# Greasy Loop, Charged Rim: Designing a Minibinder for a Mixed Surface

Some target surfaces are all grease, and some are all charge. This one is both. The target is the UPF0235 protein DRH90_22000, from Bacteria, and the site combines two kinds of chemistry. One part is a loop containing Pro41, Pro42 and Val43, which offers hydrophobic surface but also exposed backbone and the acidic Glu44. Around it lies a strongly basic region: Arg20, Arg23, Lys35, Lys37 and Arg75. A binder has to cover the first without leaving the second unanswered.

Target sequence: MLKIDADKIGLKFNIYVQPRSSRNQVVGLHGDALKVKIKAPPVEGAANKMCIAVLAKALNVPKSAVEIVSGHSARTKRLLIQTARVDDTDKEIKRIKMAIRSLGSAQK

The binder is a 76-residue minibinder built from three helices. Helix 1 runs past His30, Arg75 and Pro19, the loop after it meets Pro42, helix 2 crosses Arg20 and the lysines, and helix 3 reaches Arg20 from another side.

Starting binder sequence: SEAELAAEYEASGDEAFALYDRIMGRVKTKAQLARYVSLGEQQDALEDASDPPNLAPLIAQFEEEKAFYEQVLREQ

Here is the predicted structure of the unmutated complex.
Amino acid sequence: MLKIDADKIGLKFNIYVQPRSSRNQVVGLHGDALKVKIKAPPVEGAANKMCIAVLAKALNVPKSAVEIVSGHSARTKRLLIQTARVDDTDKEIKRIKMAIRSLGSAQK
Amino acid sequence: SEAELAAEYEASGDEAFALYDRIMGRVKTKAQLARYVSLGEQQDALEDASDPPNLAPLIAQFEEEKAFYEQVLREQ
């Protein structure tokens, strides 16, 4: 089951990355992480930038709210969705949390 | 066993990814880039072929990846 940690900075969860895919897509779970396929050239930082873009779009948050906090050079990366950079209401935080969980339930 | 195969899959993937990270900015020829792209298409096809994916071919795929990445590093 996808694990989401919440604190005053924001929402944190793990992603599992395939960086040489032909598509940019959240494709469900790998263990307790979101599995993300990334189409990235073999260029420094390209896969990490695309991870941020894919998750920002999928969660309907600005790219500036999405940060990789660890695992920059690893298949499993830890993401932070910064709540200070999105609407600060409890409603918006709950929306984002539910969106993350919904991505973990997607099949295909 | 199923657990041993899953552990081998994760270890092989982690090893392949460590080498993947090292080849960033080092893929220079058309042939190397074509192989890089082809390996990604092959992984997608293997994962799409069944649900859940068959791990043995994916482990073999990671071994192909590691061999390619090592060749890129040797050709520096």
């Amino acid at each position: 089951m996808l694990k989401i940690d919440a604190d005053k900075i924001g929402l944190k969860f793990n992603i599992y990355v395939q960086p040489r895919s032909s598509r940019n897509q959240v494709v469900g779970l790998h263990g307790d992480a979101l599995k993300v396929k990334i189409k990235a050239p073999p260029v420094e930082g390209a896969a990490n930038k695309m991870c941020i873009a894919v998750l920002a779009k999928a969660l309907n948050v600005p790219k500036s709210a999405v940060e990789i906090v660890s695992g920059h050079s690893a298949r499993t990366k830890r993401l932070l969705i910064q709540t200070a950079r999105v609407d600060d209401t409890d409603k918006e935080i709950k929306r984002i949390k539910m969106a993350i969980r919904s991505l973990g339930s997607a099949q295909k | 066993s199923e657990a041993e195969l899953a552990a081998e899959y994760e270890a092989s993937g982690d090893e392949a990814f460590a080498l993947y990270d090292r080849i960033m900015g080092r893929v220079k020829t058309k042939a190397q880039l074509a192989r890089y792209v082809s390996l990604g298409e092959q992984q997608d096809a293997l994962e799409d072929a069944s649900d859940p994916p068959n791990l043995a071919p994916l482990i073999a795929q990671f071994e192909e990846e590691k061999a390619f990445y090592e060749q890129v590093l040797r050709e520096q």

The structures here are modelled and the binding effects are computed from them, so every outcome below is a prediction, not a measurement. Each design is compared with the parent, the best design so far.

## Glu10→Ile

Glu10 sits on helix 1 of the binder. It forms a salt bridge with the target's Arg75 and a hydrogen bond to His30, and its backbone also hydrogen-bonds to Arg75. The change puts a branched hydrocarbon in place of the acid.

The design is predicted to bind far worse, and the parent stays as it was. The model settles on no reliable placement for Ile10, so there are no new contacts to read. A likely reason is that isoleucine cannot answer the positive charge of Arg75.

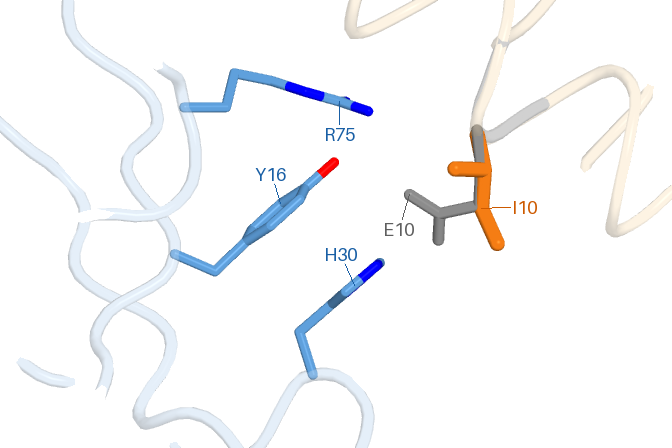
Glu10→Ile, with the old side chain in gray, the new one in orange and the target's Tyr16, His30 and Arg75 in blue. In every panel, a dashed line is a polar contact in that particular model; the text goes by what most predictions agree on, which may be fewer bonds.

## Asp14→Gln, Ile23→Met, Tyr36→Phe

Three changes arrive together. Asp14, on helix 1, forms a salt bridge with Arg75. Ile23, near the end of the same helix, only grazes Pro42. Tyr36, on helix 2, lies against Arg20, Pro41 and Pro42, and its side chain hydrogen-bonds to the backbone of Ala40.

Together they are predicted to be strongly deleterious, so none is kept. No dependable pose emerges, and the blame cannot be divided. Two of the losses are plausible contributors: glutamine has no charge to pair with Arg75, and phenylalanine lacks the hydroxyl that tyrosine can use for hydrogen bonding.

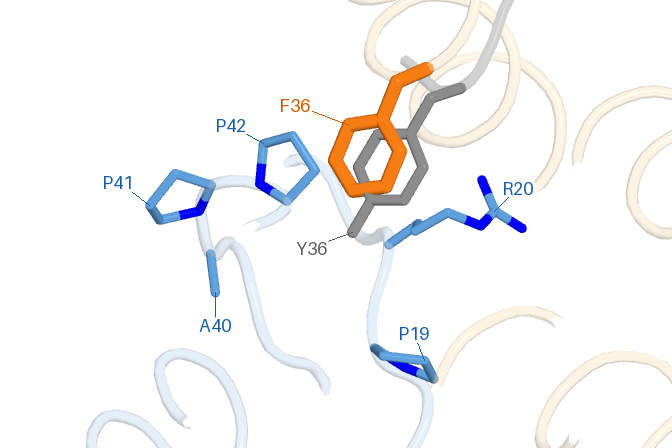
Tyr36→Phe beside the target's Pro19, Arg20, Ala40, Pro41 and Pro42.

## Met24→Leu

Met24 is in the loop after helix 1, where it covers the target's Pro42, Val43 and Glu44. Leucine is also hydrophobic, but branched and without the sulfur.

This design outperforms the parent in silico by a plain margin, and Leu24 is carried forward. Leu24 covers the same three residues, so its own contacts don't explain the gain. The one listed addition is elsewhere: the backbone of Gly13 now hydrogen-bonds to Arg75.

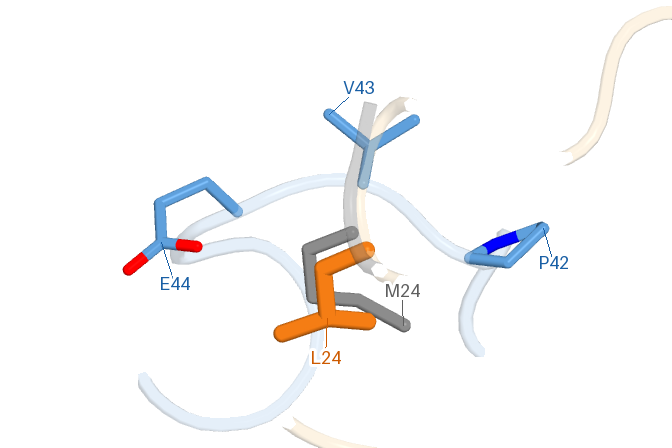
Met24→Leu against the target's Pro42, Val43 and Glu44.

## Phe17→Leu, Tyr36→Trp, Glu65→Pro

In the new parent, Phe17 on helix 1 packs against Pro19, Ala74 and Arg75. Tyr36 keeps its place over Arg20 and the two prolines, with its hydrogen bond to Ala40's backbone. Glu65, on helix 3, packs against Arg20 and forms a salt bridge with it. The changes swap one ring for a smaller aliphatic side chain, another for a larger ring, and the acid for proline.

Predicted affinity is far lower, and the parent is unchanged. The model again finds no trustworthy pose. Proline is a plausible culprit, since it tends to disrupt helices and carries no charge for Arg20, but the three effects can't be separated.

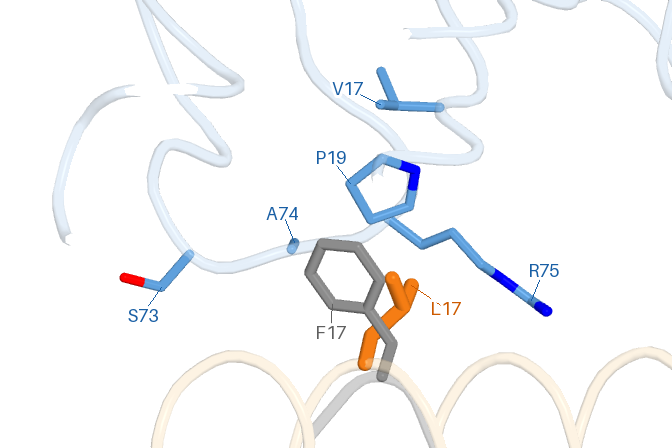
Phe17→Leu near the target's Val17, Pro19, Ser73, Ala74 and Arg75.

## Leu24→Glu

The loop position is revisited. Leu24 packs on Pro42, Val43 and Glu44; the change gives it a negative charge.

The design underperforms in silico, and by a lot, so Leu24 remains. Here the new contacts are visible. Glu24 still touches Val43 and Glu44, and its side chain hydrogen-bonds to the backbone of Gly45, but the packing on Pro42 is gone. On helix 2, Gln43 loses its hydrogen bond to Arg20 and Asp44 loses one to Gln18. The likely problem is an acid set on a greasy patch and next to another acid, Glu44.

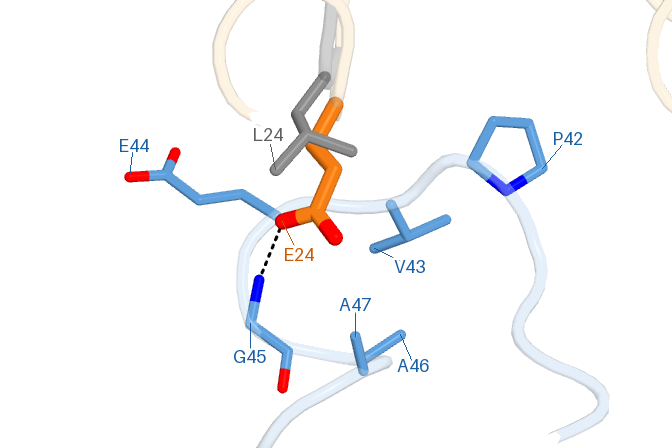
Leu24→Glu, shown with the target's Pro42, Val43, Glu44, Gly45, Ala46 and Ala47.

## Gly40→Gln

Gly40 is on helix 2, where it comes just within reach of the target's Gln18 and Arg20. Glutamine adds a long polar side chain where there was none.

This is predicted to be very harmful, and glycine stays. No convincing pose is found for Gln40. Size is the simplest inference: a close approach that suits glycine may have no room for a bulky side chain.

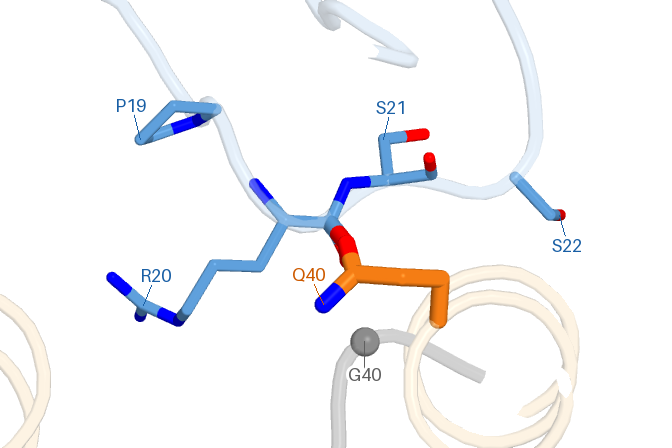
Gly40→Gln near the target's Pro19, Arg20, Ser21 and Ser22.

## Phe17→Tyr, Gly25→Asn, Glu65→Asp

Three regions change at once. Phe17 packs on Pro19, Ala74 and Arg75. Gly25, in the loop, shares a backbone-to-backbone hydrogen bond with Pro42. Glu65 packs on Arg20 and pairs with its charge. Tyrosine adds a hydroxyl, asparagine adds a short amide, and aspartate shortens the acid.

The set is predicted to be beneficial, a plain improvement, and all three changes join the parent. Tyr17 keeps the earlier packing and also touches Ser73. Asn25 keeps the backbone bond to Pro42, and its side chain hydrogen-bonds to Glu44, both side chain and backbone. Asp65 retains the salt bridge with Arg20 but not the packing. The added polar contacts at Glu44 may help, though this design alone can't say which change matters most.

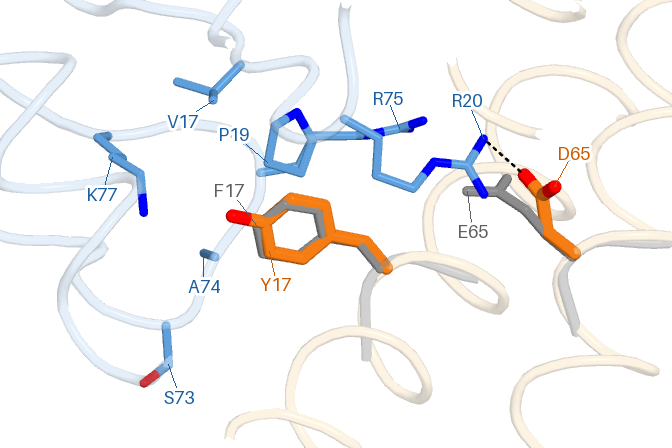
Phe17→Tyr and Glu65→Asp around the target's Val17, Pro19, Arg20, Ser73, Ala74, Arg75 and Lys77.

## Asn25→Gln

Asn25 now hydrogen-bonds to Glu44 and shares the backbone bond with Pro42. Glutamine carries the same amide on a side chain one carbon longer.

Predicted affinity is much lower, so asparagine stays. Gln25 has no reliable pose. Because the chemical group is the same, the extra length is the likeliest difference that matters.

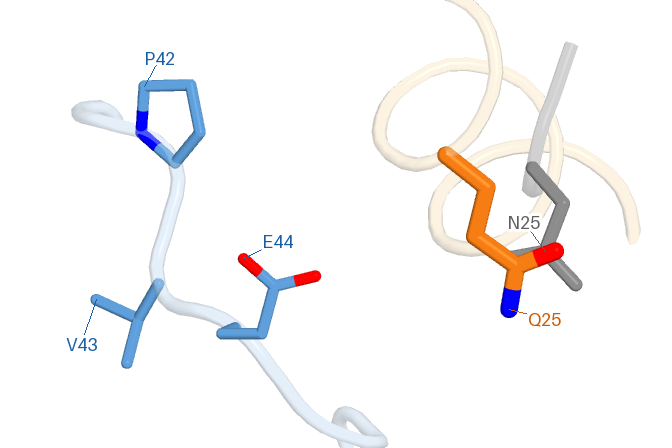
Asn25→Gln beside the target's Pro42, Val43 and Glu44.

## Glu10→Leu

Glu10 still has its salt bridge to Arg75, its hydrogen bond to His30 and its backbone bond to Arg75. This change tries another hydrocarbon there.

The design is predicted to bind worse, and the parent keeps Glu10. Leu10 makes only slight contact with His30. Nearby, Tyr9 no longer packs on His30, and Asp14 loses its salt bridge with Arg75. Once more, an uncharged side chain seems a poor partner for Arg75.

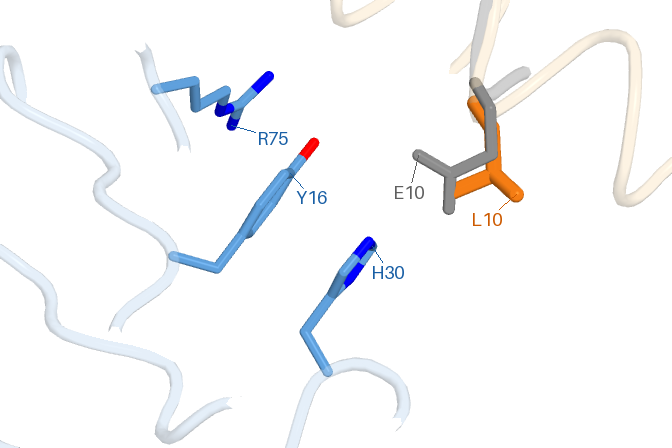
Glu10→Leu near the target's Tyr16, His30 and Arg75.

## Ile23→Leu, Leu24→Phe, Asp65→Glu

Ile23 brushes Pro42, Leu24 covers Pro42, Val43 and Glu44, and Asp65 pairs with Arg20. The first two changes reshape hydrophobic side chains; the third restores the longer acid.

In combination they are predicted to be severely harmful, and none is adopted. Glu65 both packs on Arg20 and keeps the salt bridge, so contact there is not what is lost. Leu23 has no lasting contact with the target, Phe24 touches only Glu44, and Asn25 loses its side-chain hydrogen bonds to Glu44. The larger, flat ring may fit the loop less well than leucine, but the changes are not isolated.

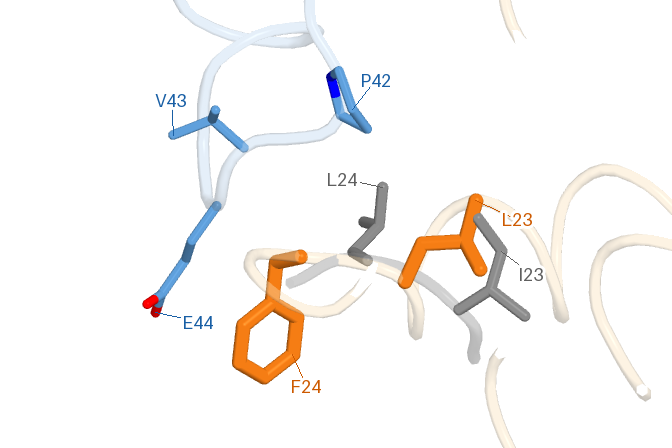
Leu24→Phe and Ile23→Leu by the target's Pro42, Val43 and Glu44.

## Tyr9→Val, Tyr20→Lys, Tyr36→Phe

Three tyrosines change. Tyr9 packs on His30, Tyr20 on Pro19, and Tyr36 on Arg20, Pro41 and Pro42, with its hydrogen bond to Ala40's backbone.

The design underperforms the parent in silico by a wide margin, and all three tyrosines stay. With no settled pose, the cause is shared. Lys20 would bring positive charge to a site already rich in it, which is one reasonable suspicion.

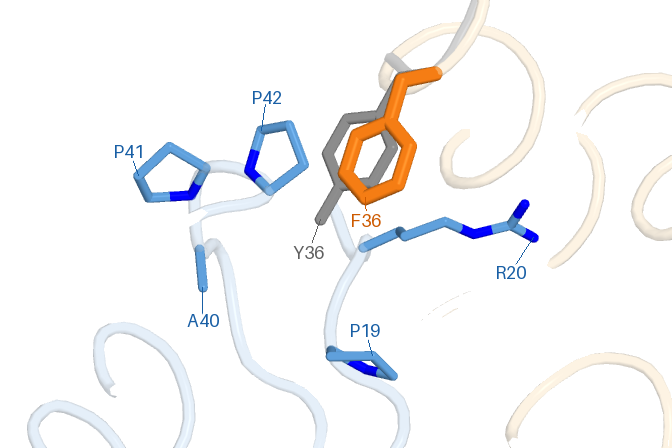
Tyr36→Phe with the target's Pro19, Arg20, Ala40, Pro41 and Pro42.

## Gly13→Asn, Leu24→Glu, Glu47→Ile

Gly13 lies close to Arg75 with little contact. Leu24 covers the Pro42 loop. Glu47, on helix 2, forms salt bridges with both Lys35 and Lys37.

This trio is predicted to be highly deleterious, and the parent stands. No pose can be trusted. Leu24→Glu also fared far worse alone, and Ile47 would leave two lysines without their acidic partner, but the shares are unknown.

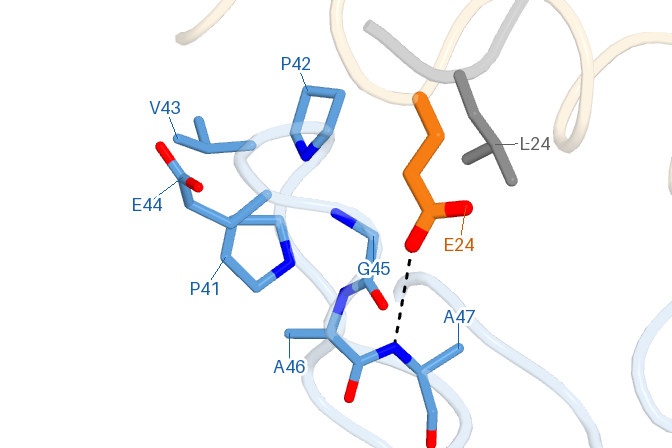
Leu24→Glu with the target's Pro41, Pro42, Val43, Glu44, Gly45, Ala46 and Ala47.

## Asp44→Glu

Asp44, on helix 2, hydrogen-bonds to Ser21 and Ser22, including Ser22's backbone, and forms a salt bridge with Lys37. Glutamate keeps the charge and adds length.

The design is predicted to be worse, and aspartate remains. Glu44 of the binder still packs on both serines, bonds to Ser22 and pairs with Lys37. The losses are around it: Tyr36 leaves Pro41, Glu47 drops Lys37, and Asp48 drops its salt bridge with Arg23. The longer acid may not fit without shifting its neighbors.

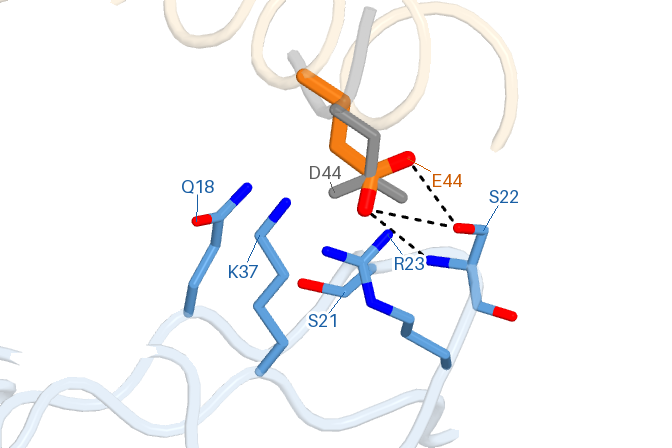
Asp44→Glu among the target's Gln18, Ser21, Ser22, Arg23 and Lys37.

## Leu39→Gln, Gln43→Leu, Ser50→Gly

Leu39 skims Arg20. Gln43 packs on Gln18 and hydrogen-bonds to both Gln18 and Arg20. Ser50, in a loop, has no steady contact with the target.

Together the changes are predicted to be very damaging, and the parent is kept. Leu43 still packs on Gln18 but makes neither hydrogen bond, which a hydrocarbon side chain cannot replace. Gln39 still only skims Arg20, and Gly50 comes near Lys108. The lost polar contacts are a plausible part of the result.

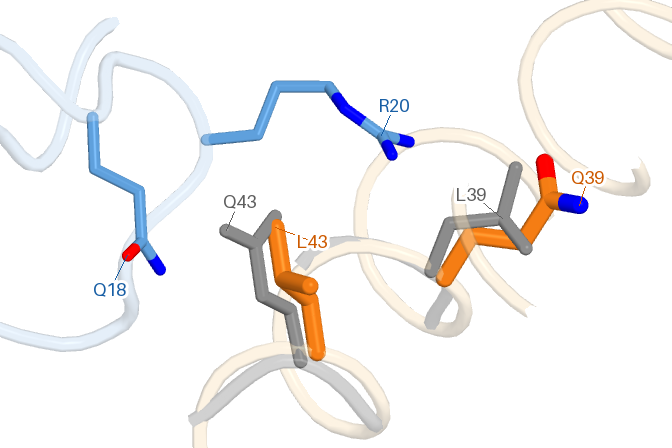
Gln43→Leu and Leu39→Gln near the target's Gln18 and Arg20.

## Gly13→Ser, Tyr20→Arg, Gln43→Leu

Gly13 sits beside Arg75, Tyr20 packs on Pro19, and Gln43 bonds to Gln18 and Arg20. The changes add a small polar group, a positive charge and a hydrocarbon.

Predicted binding is far worse, and nothing is carried forward. The pose is again unreliable. Arg20 of the binder would face the target's own Arg20 region, so charge repulsion may contribute, alongside the loss of Gln43's polar group.

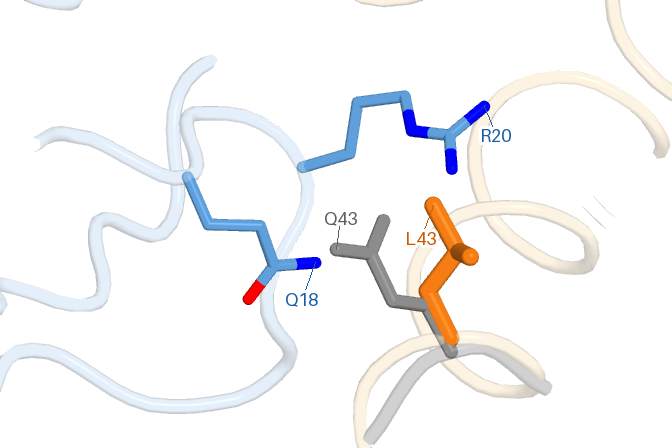
Gln43→Leu beside the target's Gln18 and Arg20.

## Asp65→Gln

Asp65, on helix 3, forms a salt bridge with Arg20. Glutamine is longer and neutral.

The change is predicted to be strongly harmful, so aspartate stays. Gln65 does reach Arg20 with a hydrogen bond, and Tyr20 now packs on that arginine too. What is missing is the negative charge, which is the likeliest reason.

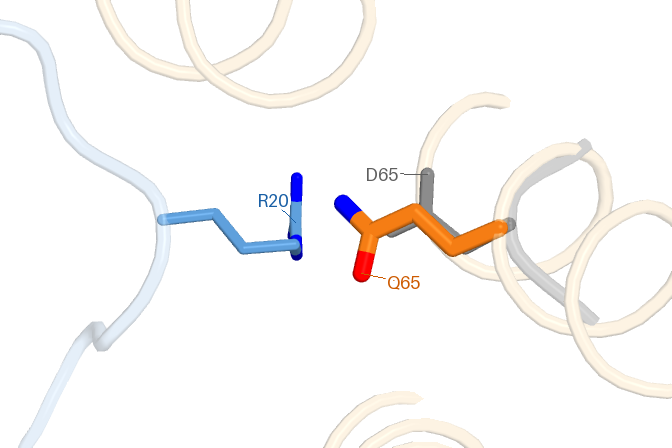
Asp65→Gln at the target's Arg20.

## The best design

The overall best is the parent carrying Met24→Leu, Phe17→Tyr, Gly25→Asn and Glu65→Asp. It is predicted to bind far better than the starting binder.

Final binder sequence: SEAELAAEYEASGDEAYALYDRILNRVKTKAQLARYVSLGEQQDALEDASDPPNLAPLIAQFEEDKAFYEQVLREQ

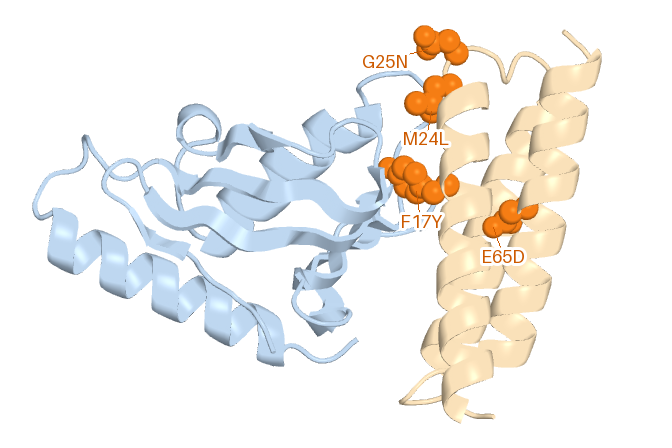
The whole final complex, with the target in pale blue, the binder in pale orange and the side chains that differ from the start as orange spheres.

## What this target wants from a binder

The predictions favor acids facing the basic residues. Glu10 is the clearest case on helix 1, since both hydrocarbons tried there do worse. At position 65, losing the charge alone is costly; aspartate and glutamate both pair with Arg20, and which is better remains unsettled. At position 44 the shorter acid is favored. Glu47 and Asp14 also pair with basic residues, but they were changed only in groups.

At the Pro42 loop, the predictions favor leucine at position 24 and disfavor an acid there; phenylalanine is doubtful. Next door, asparagine at 25 is favored over the longer glutamine.

Tyrosines at 17, 20 and 36 belong to the best design, and Gln43 supplies polar contacts to Gln18 and Arg20, though the evidence for each comes from grouped changes. Gly40 is best left small. Above all, the predictions advise against hydrocarbons where a basic residue needs an acid, against charge on the greasy loop, and against extra length where the fit is already close.